# Fitting a nanobody to a glyoxalase-family protein

How does a binder hold on to a surface that is partly greasy and partly polar? Our target, a glyoxalase/bleomycin resistance protein/dioxygenase from Verrucomicrobiota, presents strands rich in methionines and aromatic rings beside loops carrying serines and acids. Covering nonpolar atoms pays, but any polar group buried along the way needs a partner to replace water.

Here is the target: MTFTEVSFTSYPATDLAASRAFYENVLGLKPGMVIPMENGAGWVEYELGSHTFGIGKSDSWDHGVCCALETDDFDAAVAALKKAGTQFVMEPFDCPGCRMALVLDPAGNKLMIHHRKTQQ

And here is the starting nanobody: EVQLVESGGGLVQPGGSLRLSCAASGFLFNYATNGWFRQAPGQEREFVALIRPKSGSTDYEDSAKGRFTISRDNAKNTVYLQMNSLKPEDTGVYFCAAKFFIPGLGGEYQYWGQGTQVTVSS

A model of the two together, with the target as the first chain:
Amino acid sequence: MTFTEVSFTSYPATDLAASRAFYENVLGLKPGMVIPMENGAGWVEYELGSHTFGIGKSDSWDHGVCCALETDDFDAAVAALKKAGTQFVMEPFDCPGCRMALVLDPAGNKLMIHHRKTQQ
Amino acid sequence: EVQLVESGGGLVQPGGSLRLSCAASGFLFNYATNGWFRQAPGQEREFVALIRPKSGSTDYEDSAKGRFTISRDNAKNTVYLQMNSLKPEDTGVYFCAAKFFIPGLGGEYQYWGQGTQVTVSS
């Protein structure tokens, strides 16, 4: 397996509408993917050159940055992490368009292992 | 393998109490939002209570407020639902659930137990 890029870097939001107003109206960023959720939760991506910056609000994310690394072989990456005894916050999960797992590095930082599904 | 195993259900008279337990394994317990849901026959599964990771802040559906208490013991990887002043309307299968942050997806619980039956009848 190879890690090919940073898929995204993301910050949690306590008030997603207020955070969106800051990034979009004060900083002038244009939202790309926007996924609204119940009770003010959601996920928003901003494309900045070749990089994606995200903000999100959910019950499971109350603080801390989450960085995502893109791999060309998700199963091999997960196998290597399990062999090393890595702590999995979230076991591998399938979503539309991607596969993800959430781990902790040795310092306790959240690290998302990410793989974009190939389209035909 | 992730497992959520509920216990503590049973038959109780109206006004009685039950304490449900949910033993969790296979994930980092302190990083999950844990929830309790219930389902009566022929009905959709409905939210009862949740407890957030780390801070332990809670939320309840309206009919549970003041009667039910969700709590957790991180040392035992166990979530509890204390149910007091039970009513026949509380009858159903109670499910423990867990969810984590997922970019691009939200609100949905990823892991579910098999459920424990609670019956409130005179």

Every structure and change in binding here is computed, and none is checked by experiment. Numbering is sequential along each chain, without an antibody scheme. We compare each variant with the baseline, the best design so far.

## The CDR loops

The starting nanobody has no reliable placement on the target. We first try K99T in CDR3, and predicted binding is reduced. A long, charged side chain becomes short and branched, but with neither version convincingly docked, contacts cannot explain the loss.

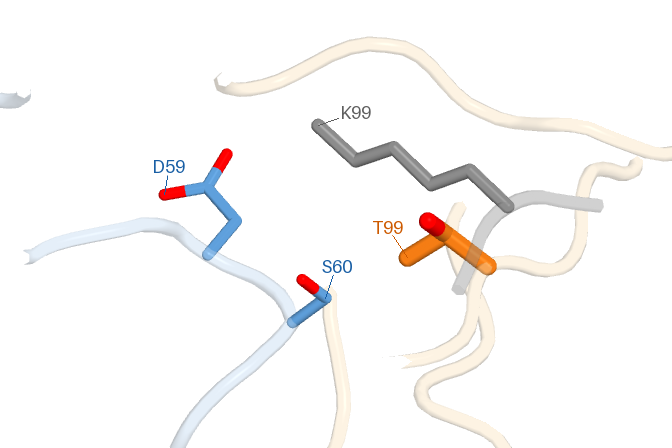
K99T near target Asp59 and Ser60, with the old side chain gray, the new one orange and target residues blue. In every panel, a dashed line is a polar contact in that particular model; the text follows the consensus of the predictions, so the two can differ.

Next come F101L and I102L, which also reduce predicted binding. These CDR3 positions stay hydrophobic while giving up a ring and a beta branch. The placement remains uncertain, so we cannot say which matters.

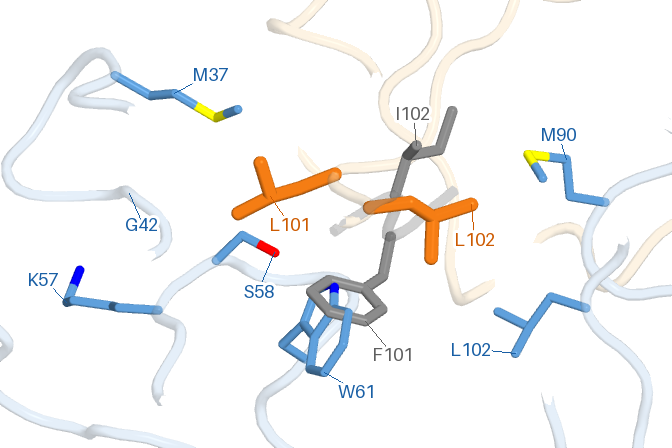
F101L and I102L near target Met37, Trp61 and Met90.

With F27Y in CDR1 and F101Y in CDR3, predicted binding is reduced again. Each ring gains a hydroxyl, which can be costly to bury, though we have no dependable structure to check that against.

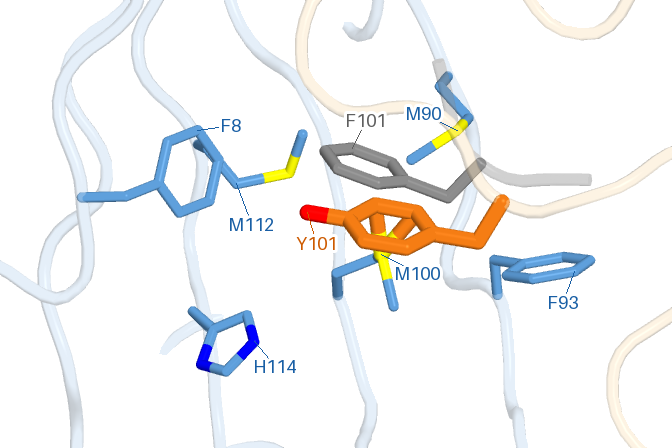
F101Y near target Phe8, Phe93 and Met100, with the old binder laid onto the new pose.

Now take K54R in CDR2 with Y109L in CDR3: predicted binding is greatly improved. A defined complex appears, with Arg54 against target His63 and Leu109 against target Phe93. Arginine offers a flat group to lay on a ring, and leucine a compact nonpolar surface. Either could be responsible, and both enter the baseline.

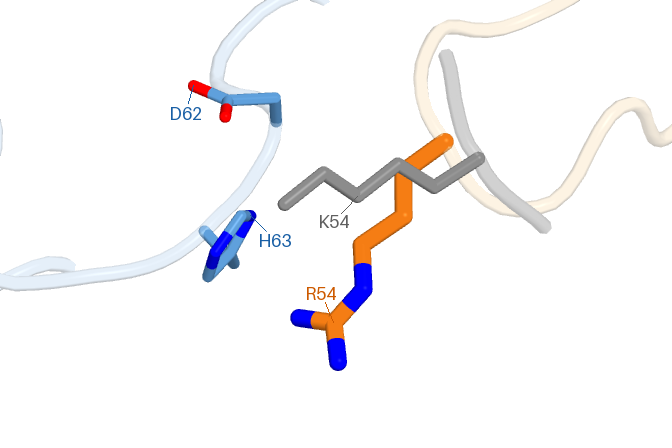
K54R beside target Asp62 and His63.

## CDR3 and the target's strands

Combining N30G with L105Y leaves predicted binding essentially unchanged. Asn30 has no steady partner, and glycine there only grazes target His63. Tyr105 covers target Cys95 and Met100 as leucine does, suggesting an even trade, while binder Leu28 loses target Gln87. We keep neither mutation.

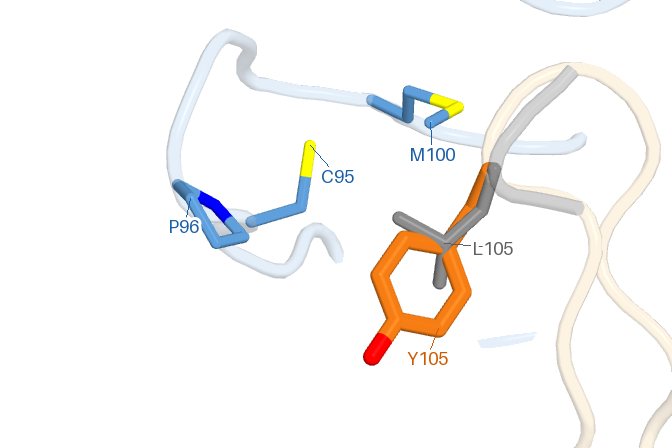
L105Y beside target Cys95, Pro96 and Met100.

F101I together with G104Y sharply reduces predicted binding. In the baseline, Phe101 nestles among target Met37, Trp43, Gly56, Ser58, Ser60 and Trp61, and Gly104 skims target Phe8, Trp43 and Glu45. The variant cannot be placed reliably. Isoleucine may fill the ring's space poorly, or tyrosine may crowd the loop.

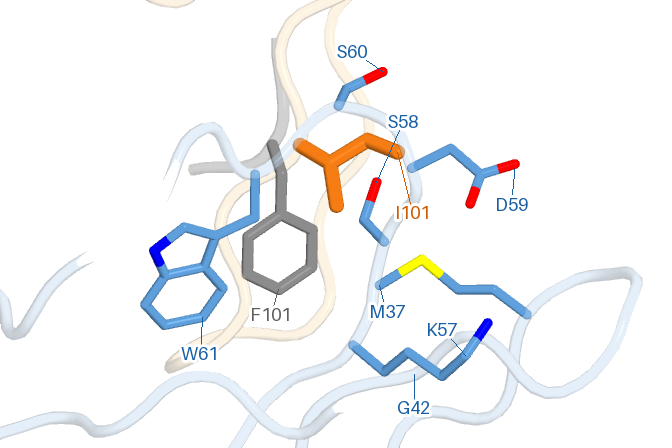
F101I near target Met37, Ser58 and Trp61, with the variant laid onto the baseline pose.

For F101M with G106F, predicted binding is also greatly reduced, and the defined complex is lost. Methionine is flexible and lacks an aromatic face, while phenylalanine adds bulk where Gly106 brushes target Ile35, Met37 and Trp43. Again a ring and a glycine go together, so their effects are entangled.

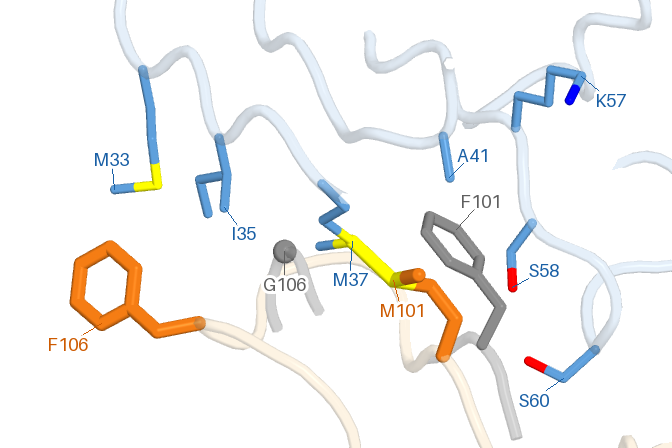
F101M and G106F near target Ile35, Met37 and Ser58.

The pair K99L and I102P reduces predicted binding. Lys99's backbone hydrogen bond to target Ser60 fades to a light touch. Proline keeps Ile102's contact with target Phe93 but misses Met100. Binder Leu28 trades target Gln87 for Phe88 and Leu104, binder Thr33 loses its hydrogen bond to Ser60, and binder Phe101 leaves target Trp43. The disturbance seems to spread across the interface.

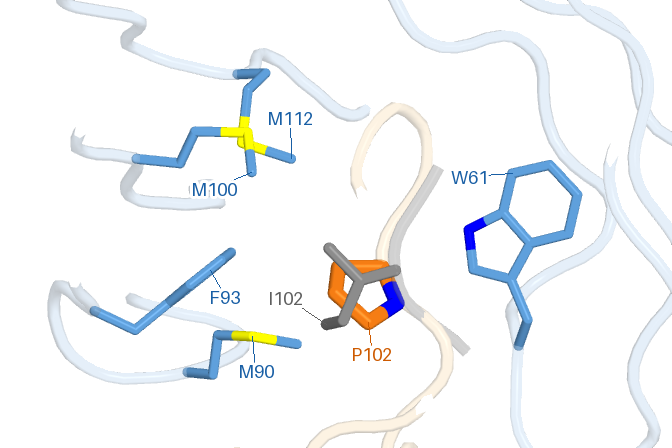
I102P near target Trp61, Phe93 and Met100.

What about L105Y alone? Predicted binding is about unchanged. Here the tyrosine only brushes target Ile35, in place of leucine's contacts with Cys95 and Met100, which suggests those contacts are not decisive. The baseline stays.

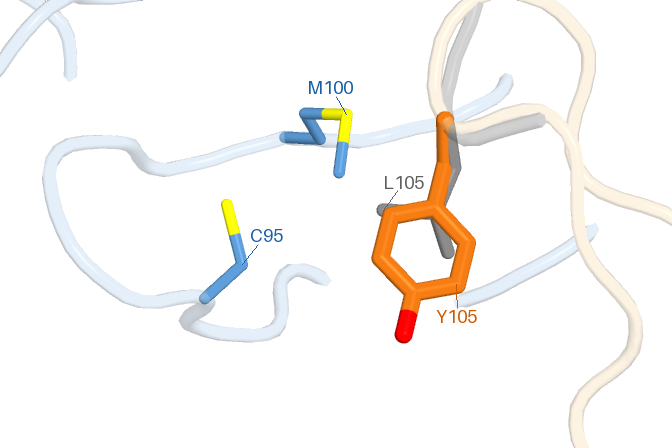
L105Y with target Cys95 and Met100.

## CDR1, CDR3 and the target's loops

With G26M in CDR1, predicted binding is greatly reduced. Gly26 makes a main-chain hydrogen bond with the backbone of target Glu91, and the methionine variant has no trustworthy placement. Why would a side chain matter to a backbone bond? Glycine can adopt angles that other residues resist, and the loop may need that freedom or simply lack room.

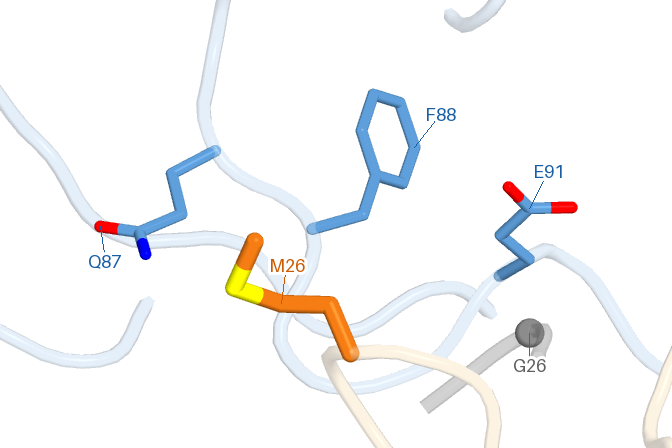
G26M near target Gln87, Phe88 and Glu91, with the variant laid onto the baseline pose.

T33H plus F100Y strongly reduces predicted binding. Baseline Thr33 rests on target Ser60 and hydrogen-bonds to it, while Phe100 lies against target Met90. The variant no longer docks convincingly. Histidine may be too large for threonine's niche, or the added hydroxyl may lack a partner.

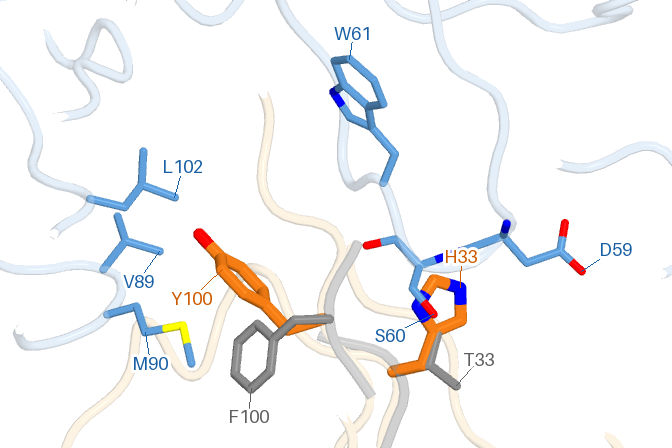
T33H and F100Y near target Ser60 and Met90, with the variant laid onto the baseline pose.

When we pair T33N with L109Y, predicted binding is again greatly reduced, and the placement becomes uncertain. Asparagine can hydrogen-bond, but may not meet target Ser60 with threonine's geometry. Position 109, which faces target Phe93, returns to its starting tyrosine. That fits a useful role for leucine without isolating it.

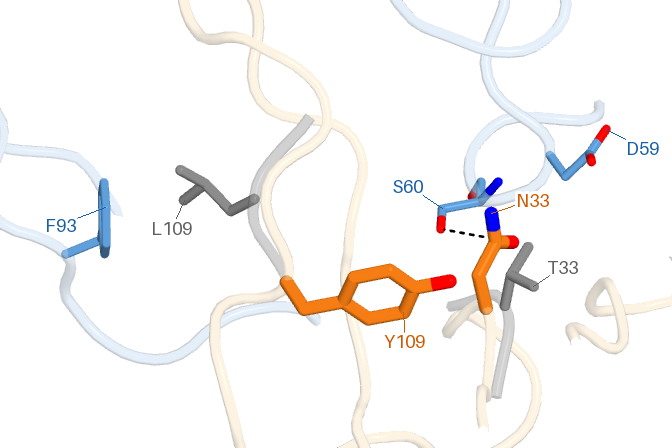
T33N and L109Y with target Asp59, Ser60 and Phe93.

N34V with L105Y improves predicted binding, and both are carried forward. Neither asparagine nor valine at 34 steadily touches the target, and Tyr105 keeps leucine's partners, target Cys95 and Met100. Elsewhere, binder Arg54 leaves target His63 for a salt bridge with Asp62. Binder Leu28 and Lys99 settle against target Phe88 and Ser60, respectively, while binder Pro103 loses target Phe8.

Since L105Y alone is neutral, the gain points to Val34, by itself or in concert with tyrosine. Valine favors strand conformations and may steady the base of CDR1 from within.

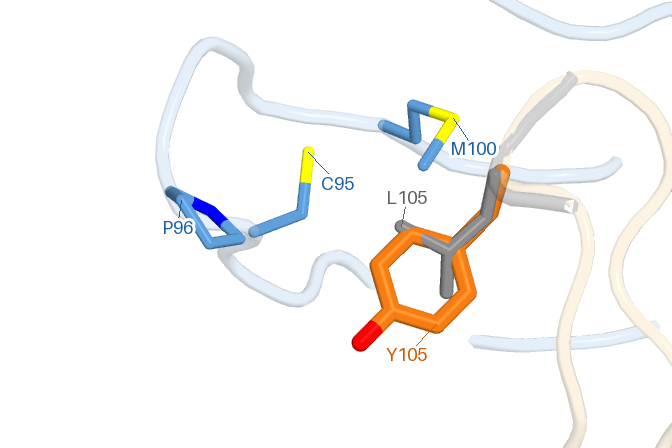
L105Y near target Cys95, Pro96 and Met100.

On this baseline, K99T greatly reduces predicted binding. Lysine's packing against target Ser60 gives way to a backbone hydrogen bond. Binder Arg52 gains a salt bridge to target Asp59, but target Asp62 loses both its bridge to binder Arg54 and its contact with binder Pro53. Every variant replacing Lys99 has fared worse, so its length or charge may help organize these loops.

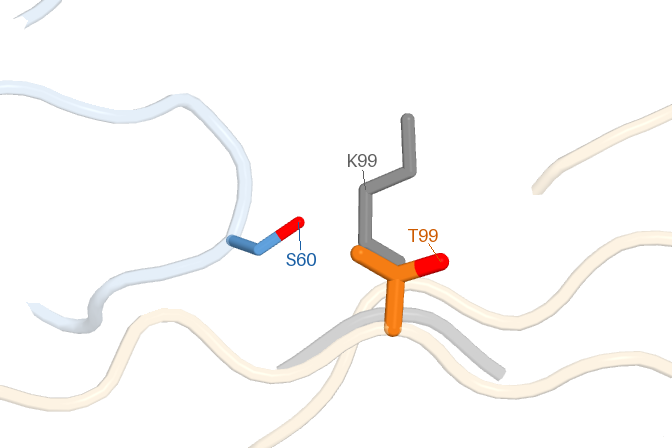
K99T beside target Ser60.

Predicted binding is greatly reduced by G26K with E108T as well, and no reliable complex remains. We again lose the glycine that bonds to target Glu91. Meanwhile, Glu108 lies along target Met37 and hydrogen-bonds to Ser58, a reach threonine probably lacks. Given G26M, losing glycine might suffice, so the cost of E108T is unknown.

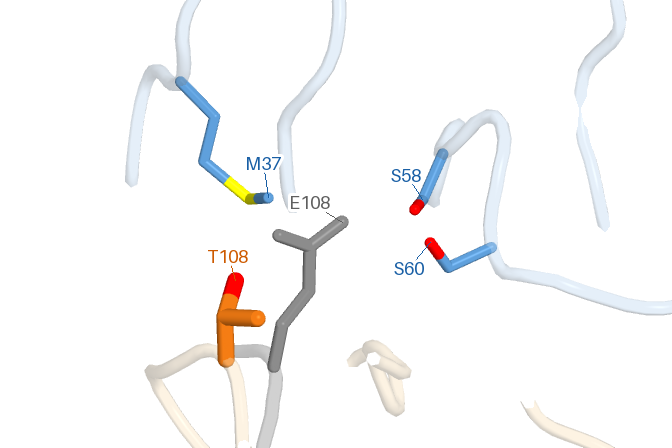
E108T near target Met37, Ser58 and Ser60, with the variant laid onto the baseline pose.

With F100I, predicted binding is improved, and we keep the mutation. The ring's packing on target Met90 becomes light contact with Ser60, Val89 and Met90, and binder Pro103 regains target Phe8. Those faint local contacts hardly explain the gain; perhaps the smaller, branched side chain lets CDR3 seat better.

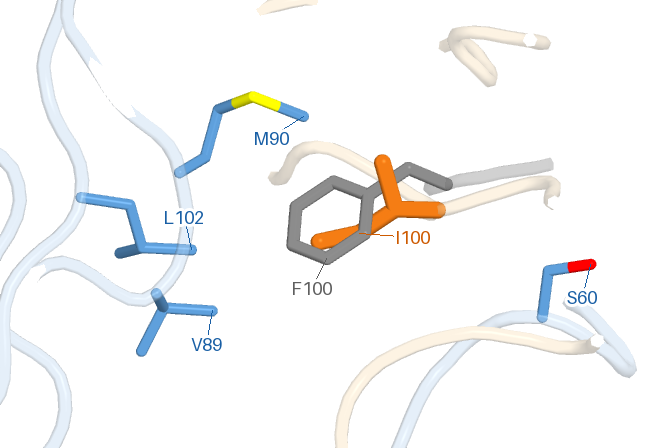
F100I among target Ser60, Val89, Met90 and Leu102.

## The whole interface

The best design carries N34V, K54R, F100I, L105Y and Y109L. Its predicted binding is greatly improved over the start, though the modelled interface is only moderately certain.

Its sequence is: EVQLVESGGGLVQPGGSLRLSCAASGFLFNYATVGWFRQAPGQEREFVALIRPRSGSTDYEDSAKGRFTISRDNAKNTVYLQMNSLKPEDTGVYFCAAKIFIPGYGGELQYWGQGTQVTVSS

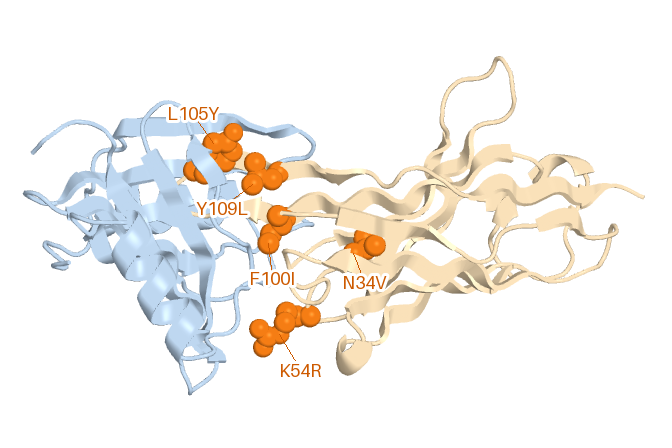
The final complex, with the target pale blue, the binder pale orange and side chains that differ from the start as orange spheres.

So what does this target want? The predictions favor a largely hydrophobic CDR3. Binder Phe101 lies against target Met37, Trp43 and Trp61, with binder Pro103 sharing those tryptophans. The aliphatic Ile102 and Leu109 cover target Phe93. Binder position 100 does better with isoleucine than phenylalanine, while 105 accepts leucine or tyrosine.

Around that core, they favor well-matched polar partners: binder Arg54 for target Asp62, Thr33 for target Ser60, and Glu108 for target Ser58, although none is tested alone. In CDR1, Gly26 and Leu28 bond backbone to backbone with target Glu91 and Val89, and Val34 appears to help indirectly.

The clearest things to avoid are a bulky side chain at binder position 26 and threonine in place of Lys99. With less certainty, since those mutations come in pairs, the predictions also disfavor replacing the binder's Phe101, Ile102 or Thr33, or putting large rings at its Gly104 and Gly106.